# Varying the loops of a nanobody against an anti-sigma factor antagonist

The starting design was a nanobody that set all three of its binding loops (CDRs) against an anti-sigma factor antagonist from Planctomycetota. The structures and binding effects described here may be credible, but all were computed and none measured.

Target sequence: MQKRRVKMAGLKIRMKKLGDGAVLLVVSGYLDAHTFEEMEKVMERLFDANIYKIIVDMSQLSYISSAGAGVFISKVGQATENGGNIVFLRPSEPVMEVFDLLGLTQIFPIVYSEKEALAQFGLAP

Starting nanobody: QLQLVESGGGLVQAGGSMRLSCAASRNDYILGTGWHRQAPGKQRELVAKIGFVRIYYADSVKGRFTISRDNTKNTVYLQMNSLKVEDTAVYYCAAEDILRPDPYWGQGTQVTVSS

Computed backbone of the complex, before any changes:
Amino acid sequence: MQKRRVKMAGLKIRMKKLGDGAVLLVVSGYLDAHTFEEMEKVMERLFDANIYKIIVDMSQLSYISSAGAGVFISKVGQATENGGNIVFLRPSEPVMEVFDLLGLTQIFPIVYSEKEALAQFGLAP
Amino acid sequence: QLQLVESGGGLVQAGGSMRLSCAASRNDYILGTGWHRQAPGKQRELVAKIGFVRIYYADSVKGRFTISRDNTKNTVYLQMNSLKVEDTAVYYCAAEDILRPDPYWGQGTQVTVSS
């Protein structure tokens, strides 16, 4: 029996393939202590596929907690060690407040257009 | 609900060539597609995989097999040259999906190499 695709506990993740080994993840809903493991597994699957250039589009993300942000903190080292990075695209003001509090603005590139995000990896729009 | 359909198997003499095809019903979310094989009484083994970034070949097939992809047809090919009797197996196509822990599998296609 094939499982239906179901929105997990308030988090939905979609993927767009980009050129040169890069992907865009579009995240929607809530990234928190109840949902962070889903994001963690997605990141692990990307790394298992040797995908280390990751843009996380947060324009549809309503909420992020320290547990949610922690996924990206825990994974960025592996991405950068393999010639990639994790780039945040269009976080909302509430999400940015969490990023500021946790110091993520000092760790991750944060951009507000897809063109800027692609430029982080030397990619043309 | 991804469907994978293998084709191209059959009987071939040692030293001959054969091309397998794996047609997918969609391409979104797929991180990579591979060919596995299983001979009677043996464990299934990865033969070749074409990922988003890298191509992999098992040592036993390097230089003889070539994996390729046609994105316009959502199809992955395995070109098998210089075939040996030990290449006899059921060949399975597998597609890895970002949202699932387990790959999707095709039904398998028999390849028989006669001496």
């Amino acid at each position: 029996m094939q499982k239906r695709r179901v929105k997990m506990a308030g988090l939905k993740i979609r993927m767009k393939k980009l050129g040169d080994g890069a992907v865009l993840l579009v995240v929607s809903g809530y990234l928190d202590a109840h949902t962070f493991e889903e994001m963690e597994k997605v990141m692990e699957r990307l790394f298992d596929a040797n995908i280390y250039k990751i843009i996380v589009d947060m324009s549809q993300l309503s909420y992020i907690s320290s547990a949610g942000a922690g996924v990206f903190i825990s994974k960025v080292g592996q991405a950068t060690e393999n010639g990639g990075n994790i780039v945040f695209l269009r976080p909302s003001e509430p999400v940015m407040e969490v990023f500021d509090l946790l110091g993520l603005t000092q760790i991750f590139p944060i951009v507000y257009s897809e063109k800027e995000a692609l430029a982080q990896f030397g990619l043309a729009p | 609900q991804l469907q994978l359909v293998e084709s191209g198997g059959g009987l071939v003499q040692a030293g001959g060539s054969m091309r397998l095809s794996c047609a997918a019903s969609r391409n979104d979310y797929i991180l990579g597609t591979g060919w596995h094989r299983q001979a009677p009484g043996k464990q299934r083994e990865l033969v070749a995989k074409i990922g988003f970034v890298r191509i992999y070949y098992a040592d036993s097939v390097k230089g003889r097999f070539t994996i390729s992809r046609d994105n316009t047809k959502n199809t992955v090919y395995l070109q098998m040259n210089s075939l040996k009797v030990e290449d006899t197996a059921v060949y399975y196509c597998a597609a890895e999906d970002i949202l699932r822990p387990d790959p999707y599998w095709g039904q398998g296609t028999q390849v028989t190499v006669s001496s």

Residues are numbered sequentially along each chain, not by an antibody scheme. CDR1 lay along a target strand carrying Arg14, Met15 and Lys17. In CDR2, Phe52 rested against target Lys17 and Ile51, while Val53 and Arg54 met the target's loop residue Asn50. In CDR3, Ile98 reached a hydrophobic patch where target Met15 met Val42 and Leu46 of a helix. Each step mutated the best design so far and was compared with it.

## Step 1: Ile30 to Asp and Val53 to Lys

Mutating Ile30 to Asp and Val53 to Lys gave a large predicted loss. Ile30's backbone had hydrogen-bonded to target Lys17, and Val53 had leaned on target Asn50. The variant could not be placed reliably, and the effects of the two new charges could not be separated.

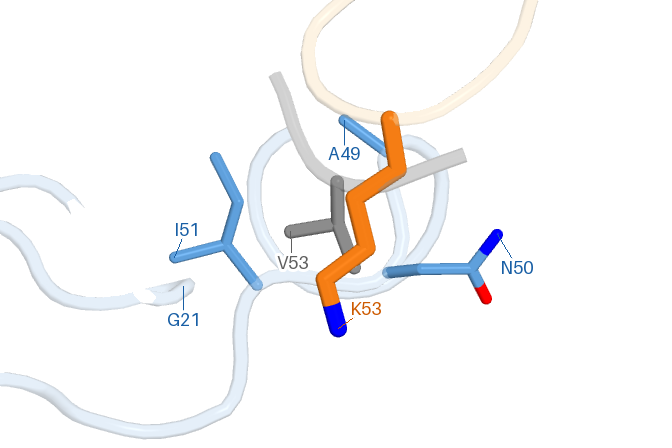
Val53 to Lys near target Ala49, Asn50 and Ile51, with the old side chain gray, the new one orange and target residues blue. Dashes in these pictures mark polar contacts in a single prediction; only those that persist from model to model count as bonds in the text.

## Step 2: Ile30 to Leu and Asp97 to Pro

With Ile30 to Leu and Asp97 to Pro, the design ranked far lower, and its position became uncertain. Ile30 had bonded to target Lys17 through its backbone, while Asp97 had only grazed target Arg45. Altered branching or proline's rigidity may have reshaped a loop.

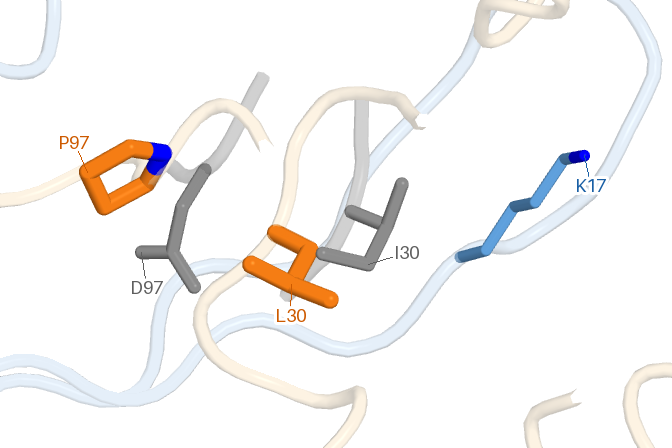
Ile30 to Leu and Asp97 to Pro, with target Lys17.

## Step 3: Leu31 to Trp

Leu31 to Trp ranked much worse. The leucine had fitted against target Met15, Arg45 and Ala49, between strand and helix. No dependable model of the complex emerged with tryptophan, which is also hydrophobic but was probably too bulky for that space.

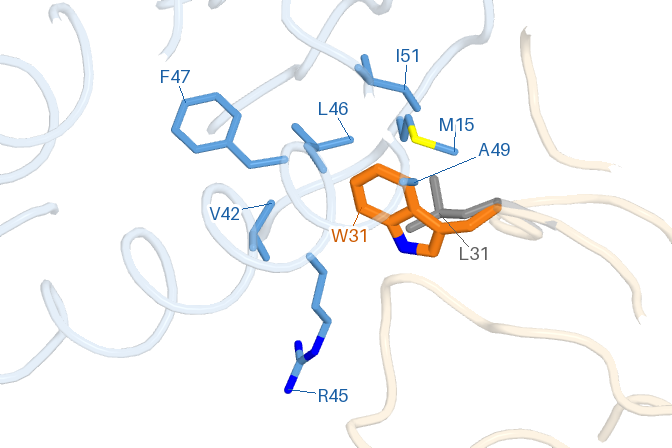
Leu31 to Trp, with the variant laid onto the earlier pose, among target Met15, Arg45, Leu46 and Ala49.

## Step 4: Ile30 to Tyr and Phe52 to Gln

Pairing Ile30 to Tyr with Phe52 to Gln brought a large predicted loss and no convincing placement. Phe52 had covered target Lys17, Gly21, Ala22 and Ile51, a surface that polar glutamine may suit poorly. Tyrosine could also have disturbed the backbone bond from position 30 to target Lys17.

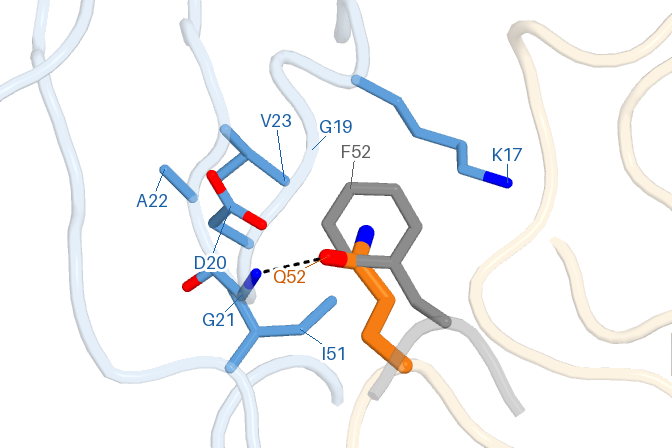
Phe52 to Gln beside target Lys17, Gly21, Ala22 and Ile51.

## Step 5: Val53 to Ala

Val53 to Ala ranked lower. Valine had rested against target Asn50, and alanine's lone methyl group presumably offered less surface there. The variant's pose was too uncertain to confirm this.

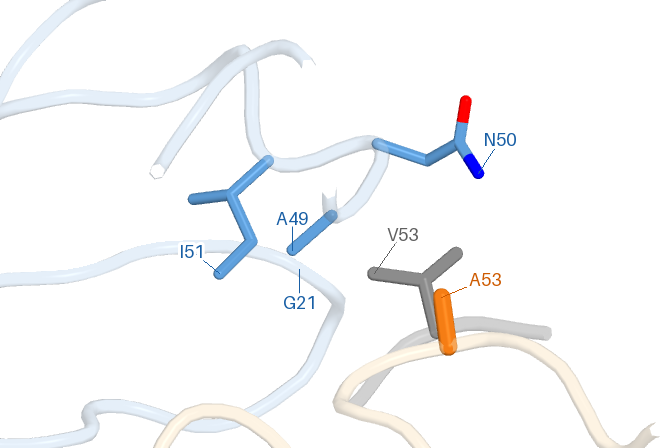
Val53 to Ala near target Gly21, Ala49, Asn50 and Ile51.

## Step 6: Val53 to Ala and Arg100 to Asn

Combining Val53 to Ala with Arg100 to Asn ranked far lower, with no trustworthy pose. Val53 had touched target Asn50, and Arg100's backbone had bonded to target Arg45. The loss exceeded that of alanine alone, suggesting an added cost from asparagine, perhaps through the shape of CDR3.

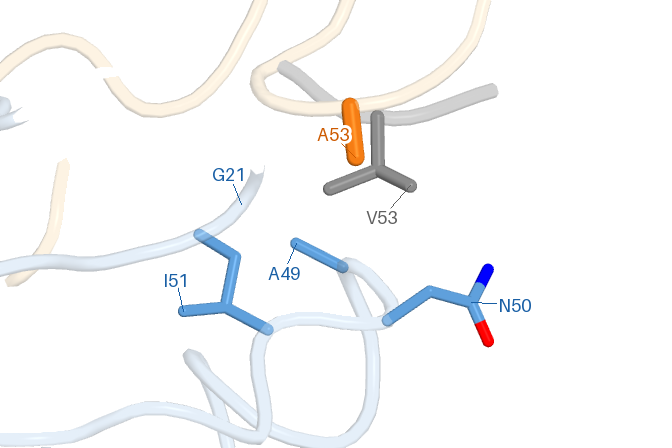
Val53 to Ala in the double mutant, near target Asn50 and Ile51.

## Step 7: Phe52 to Asn and Ile98 to Met

Phe52 to Asn with Ile98 to Met produced a large predicted loss. The pair removed the ring against target Lys17 and Ile51 and put a more flexible chain where isoleucine had met target Met15, Val42 and Leu46. Either could have spoiled the nonpolar packing, but the new contacts could not be modelled reliably.

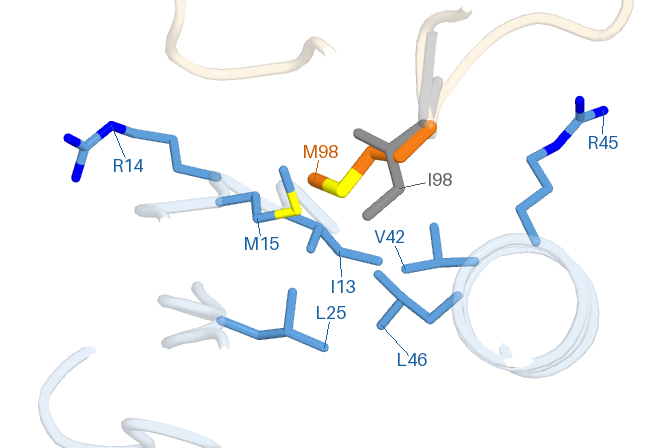
Ile98 to Met among target Met15, Val42, Arg45 and Leu46.

## Step 8: Leu31 to Asp

Mutating Leu31 to Asp ranked far worse and left the placement in doubt. Although target Arg45 offered an opposite charge, leucine had also touched target Met15 and Ala49, and burying a carboxylate there would probably be costly. The start remained the best design so far.

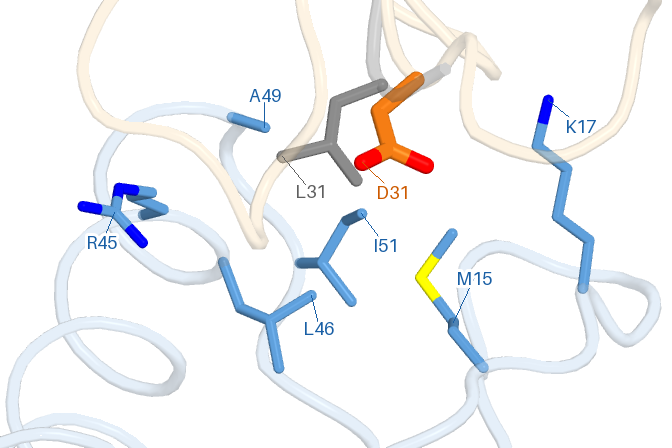
Leu31 to Asp, with the variant laid onto the earlier pose, near target Met15, Arg45 and Ala49.

## Step 9: Tyr29 to Asn

Tyr29 to Asn ranked higher and was carried forward. Tyrosine had lain against target Arg14 and Met15. Asparagine instead hydrogen-bonded to the backbone of target Met15 through both its side chain and its own backbone, a pairing that plausibly suited an exposed strand edge.

Nearby, binder Asp28 gained packing against target Arg14, as did binder Ile98 against target Arg45. The predicted gain came even though binder Asn27 lost its bond to target Lys17, binder Leu31 drew away from target Ala49, and framework Arg69 approached the like-charged target Lys17.

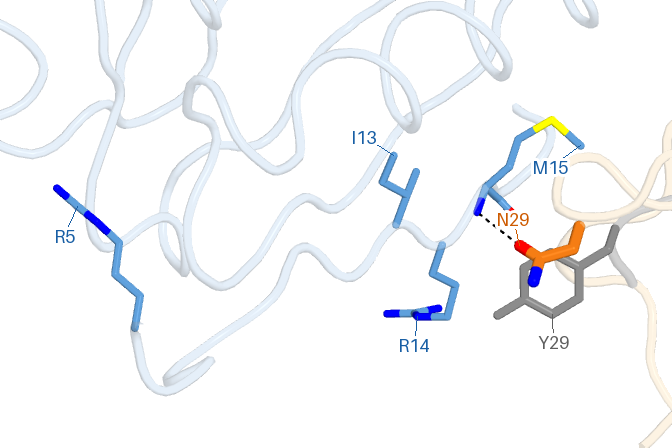
Tyr29 to Asn beside target Ile13, Arg14 and Met15.

## Step 10: Arg100 to Tyr and Pro101 to Tyr

Arg100 to Tyr with Pro101 to Tyr ranked lower than the Asn29 design, in which both positions only brushed target Arg45. That arginine now had backbone hydrogen bonds with binder Tyr100 and Asp97, plus packing from Tyr101. These added contacts did not explain the loss.

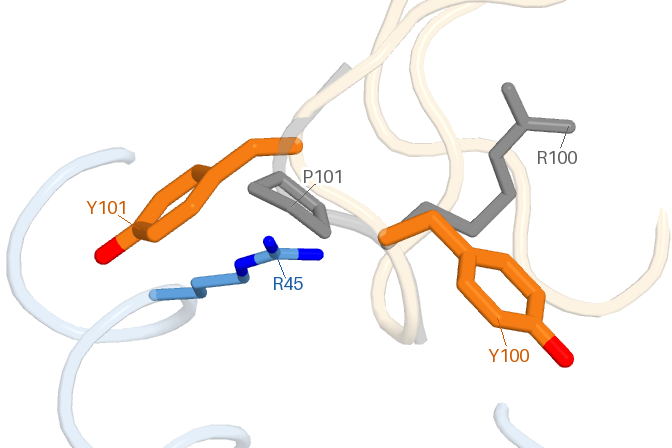
Arg100 to Tyr and Pro101 to Tyr, with target Arg45.

## Step 11: Asp97 to Asn and Leu99 to Tyr

Mutating Asp97 to Asn and Leu99 to Tyr led to a large predicted loss, with no reliable pose. Both original residues had lightly touched target Arg45, and Leu99 had also skimmed target Ile13 and Val42. Because they flanked binder Ile98, the mutations may have disturbed how the loop presented it.

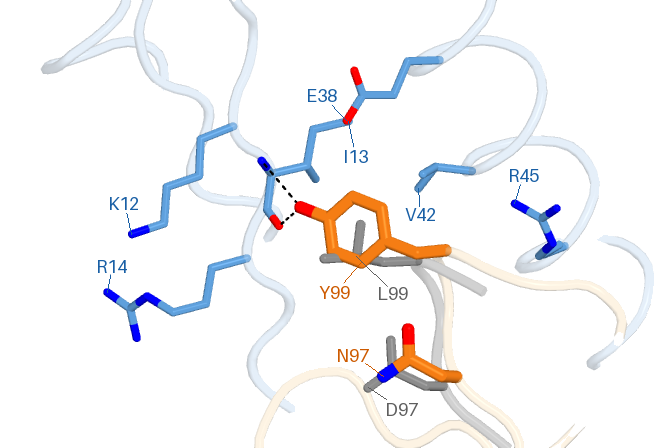
Asp97 to Asn and Leu99 to Tyr near target Ile13, Glu38, Val42 and Arg45.

## Step 12: Arg54 to Asn and Pro101 to Ala

Arg54 to Asn with Pro101 to Ala ranked better, and both mutations joined the best design so far. Before and after, position 54 made only marginal contact with target Asn50, as did position 101 with target Arg45. The contacts did not account for the gain, and neither mutation could be credited alone.

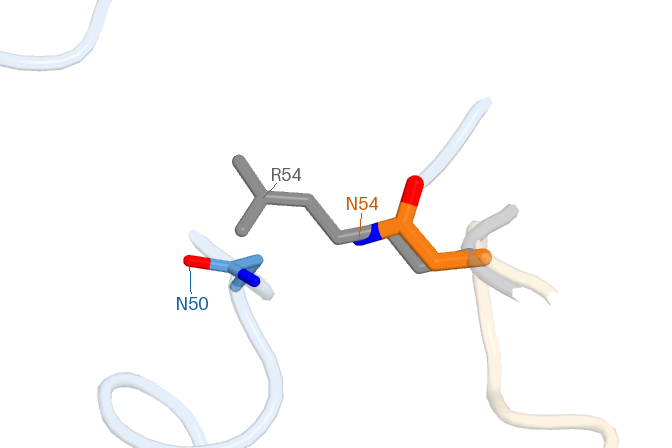
Arg54 to Asn beside target Asn50.

## Step 13: Leu31 to Asn

Leu31 to Asn ranked far lower. Leucine had packed against target Met15 and Arg45, which asparagine scarcely reached. Binder Asp28 and Asn29 also lost their packing against target Arg14, though binder Phe52 picked up target Gly19. Together with the tryptophan and aspartate results, this suggested that position 31 needed both moderate size and nonpolar character.

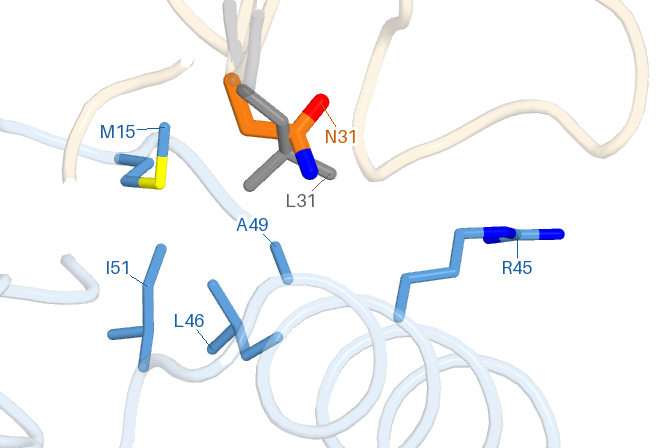
Leu31 to Asn among target Met15, Arg45, Leu46 and Ala49.

## Step 14: Asn29 to Asp and Arg100 to Asp

Asn29 to Asp with Arg100 to Asp gave a predicted loss. Asp29 kept the bonds to target Met15 and formed a salt bridge with target Arg14, while binder Leu99 settled against target Ile13. However, binder Asp28 lost its packing against that arginine, and position 100 lost the backbone bond to target Arg45 present in the best design so far. These losses may have outweighed the new charge pair.

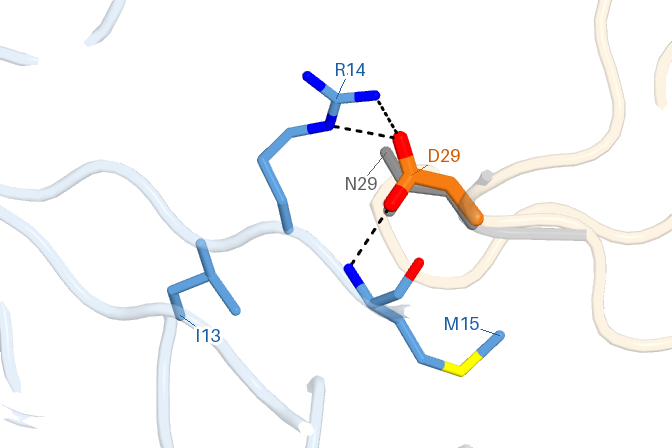
Asn29 to Asp beside target Ile13, Arg14 and Met15.

## Step 15: Phe52 to Ile

Phe52 to Ile brought a predicted gain and was kept. The ring had spread across target Lys17, Gly21, Ala22, Val23 and Ile51. Isoleucine retained target Lys17 and Ile51 and reached target Met15, while binder Asn27 gained a hydrogen bond to the lysine. A branched, nonpolar chain that joined the packing around the methionine apparently mattered more than broad coverage.

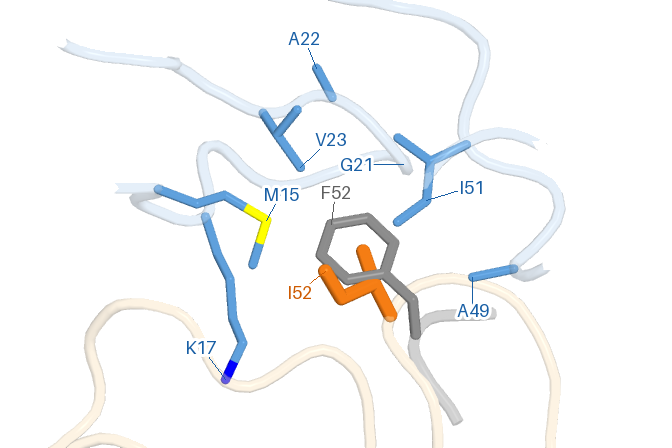
Phe52 to Ile among target Met15, Lys17, Val23 and Ile51.

## Step 16: Asn54 to Asp

Asn54 to Asp left the ranking about level and was not kept. Aspartate hydrogen-bonded to target Asn50, which asparagine had hardly contacted. Such a bond may do little more than replace one with water.

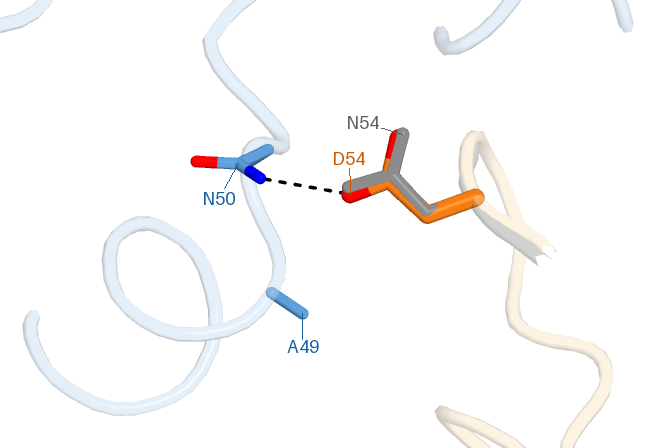
Asn54 to Asp beside target Ala49 and Asn50.

## Step 17: Asp28 to Gly

With Asp28 to Gly, the design ranked much worse. Aspartate had packed against target Arg14 and formed a salt bridge with it, whereas glycine made no lasting contact. Binder Asn27 also lost its bond to target Lys17, and binder Asn29 its backbone pairing with target Met15. Removing the charge and adding flexibility probably loosened this stretch of CDR1.

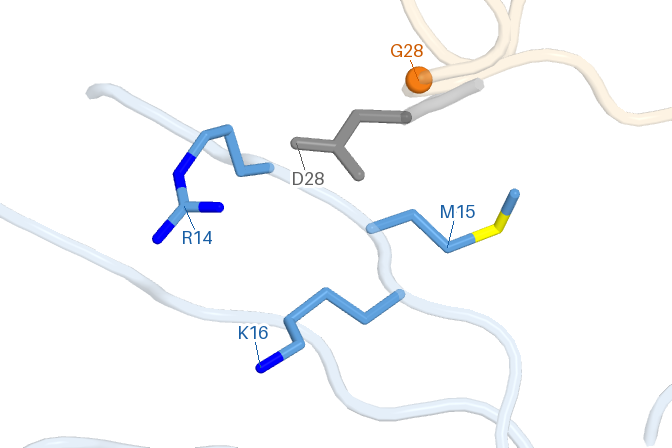
Asp28 to Gly near target Arg14, Met15 and Lys16.

## Step 18: Asp28 to Arg and Asn54 to Trp

Asp28 to Arg with Asn54 to Trp caused a large predicted loss, and the nanobody shifted. Position 28 left target Arg14 for target Asn50, while position 54 went from glancing contact to nothing steady. The bond from binder Asn27 to target Lys17 and the backbone pairing of binder Asn29 disappeared. Repulsion between the arginines was a plausible cause, though tryptophan may have contributed.

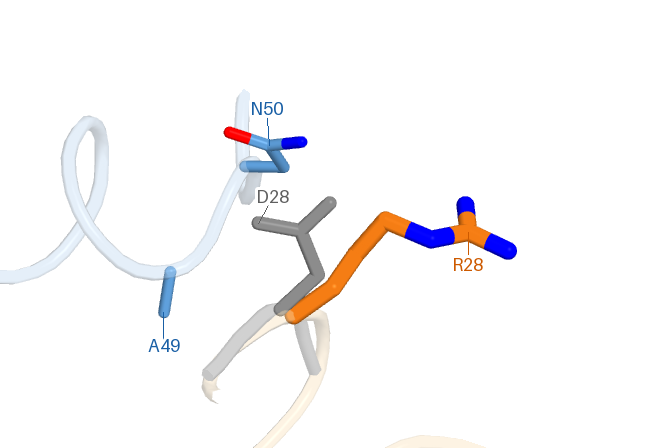
Asp28 to Arg, with the old binder laid onto the new pose, near target Ala49 and Asn50.

## Step 19: Asn29 to Thr

Asn29 to Thr ranked lower. Threonine leaned on target Arg14 but gave up the bonds to target Met15, whose backbone paired with binder Asp28 instead. Binder Arg26 approached the like-charged target Arg14, and binder Ile98 lost its packing against target Leu46. The shorter, branched side chain seemingly could not reproduce asparagine's bonding geometry.

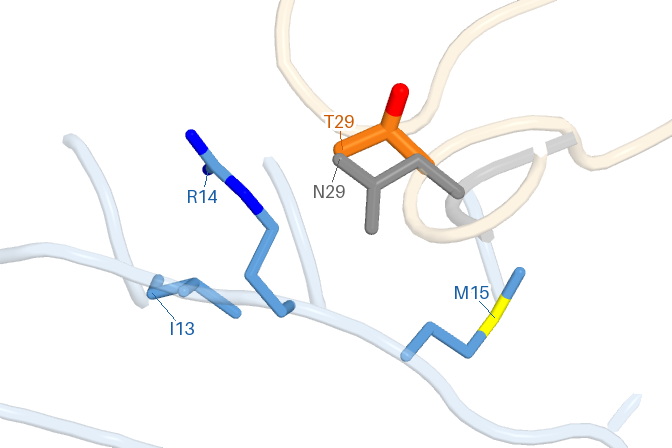
Asn29 to Thr beside target Ile13, Arg14 and Met15.

## The design with Asn29, Ile52, Asn54 and Ala101

The best design overall came from step 15 and carried Tyr29 to Asn, Phe52 to Ile, Arg54 to Asn and Pro101 to Ala. It ranked far higher than the start, and its interface was predicted with confidence.

Final nanobody: QLQLVESGGGLVQAGGSMRLSCAASRNDNILGTGWHRQAPGKQRELVAKIGIVNIYYADSVKGRFTISRDNTKNTVYLQMNSLKVEDTAVYYCAAEDILRADPYWGQGTQVTVSS

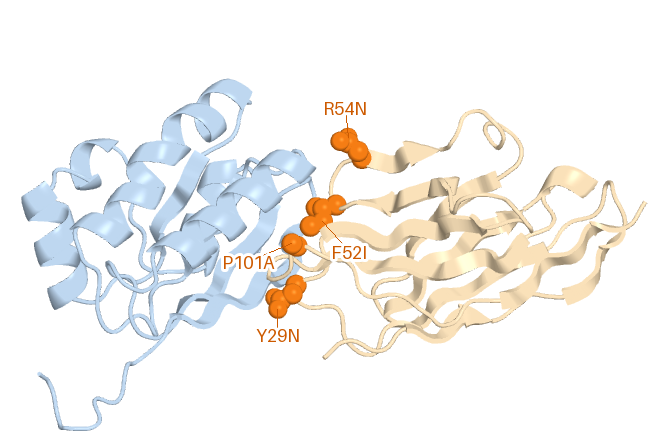
The whole final complex, with the target pale blue, the nanobody pale orange and side chains that differ from the start as orange spheres.

## What this target wants from a binder

The predictions favored medium-sized hydrophobic side chains around target Met15, supplied by binder Leu31, Ile52 and Ile98. The last also covered target Val42, Arg45 and Leu46. Evidence was clearest at position 31, where bulky, charged and polar replacements all ranked far lower. Beside target Asn50, binder Val53 was preferred to alanine, while position 54 accepted asparagine or aspartate about equally.

Along the target strand, the predictions favored precise polar contacts: an acidic Asp28 facing target Arg14, the small amide of Asn29 bonding to the backbone of target Met15, and Asn27 and the Ile30 backbone bonding to target Lys17. On the helix, the backbones of binder Ile98 and Arg100 held target Arg45.

The rankings argued against removing the acid at binder position 28 or placing tyrosine or threonine at 29. Polar residues at 52 and replacements at 97 to 100 also looked unfavorable, though these appeared only in paired mutations. Extra contacts alone did not ensure a predicted gain, and the favored design kept both its hydrophobic cluster and its pairing with the strand.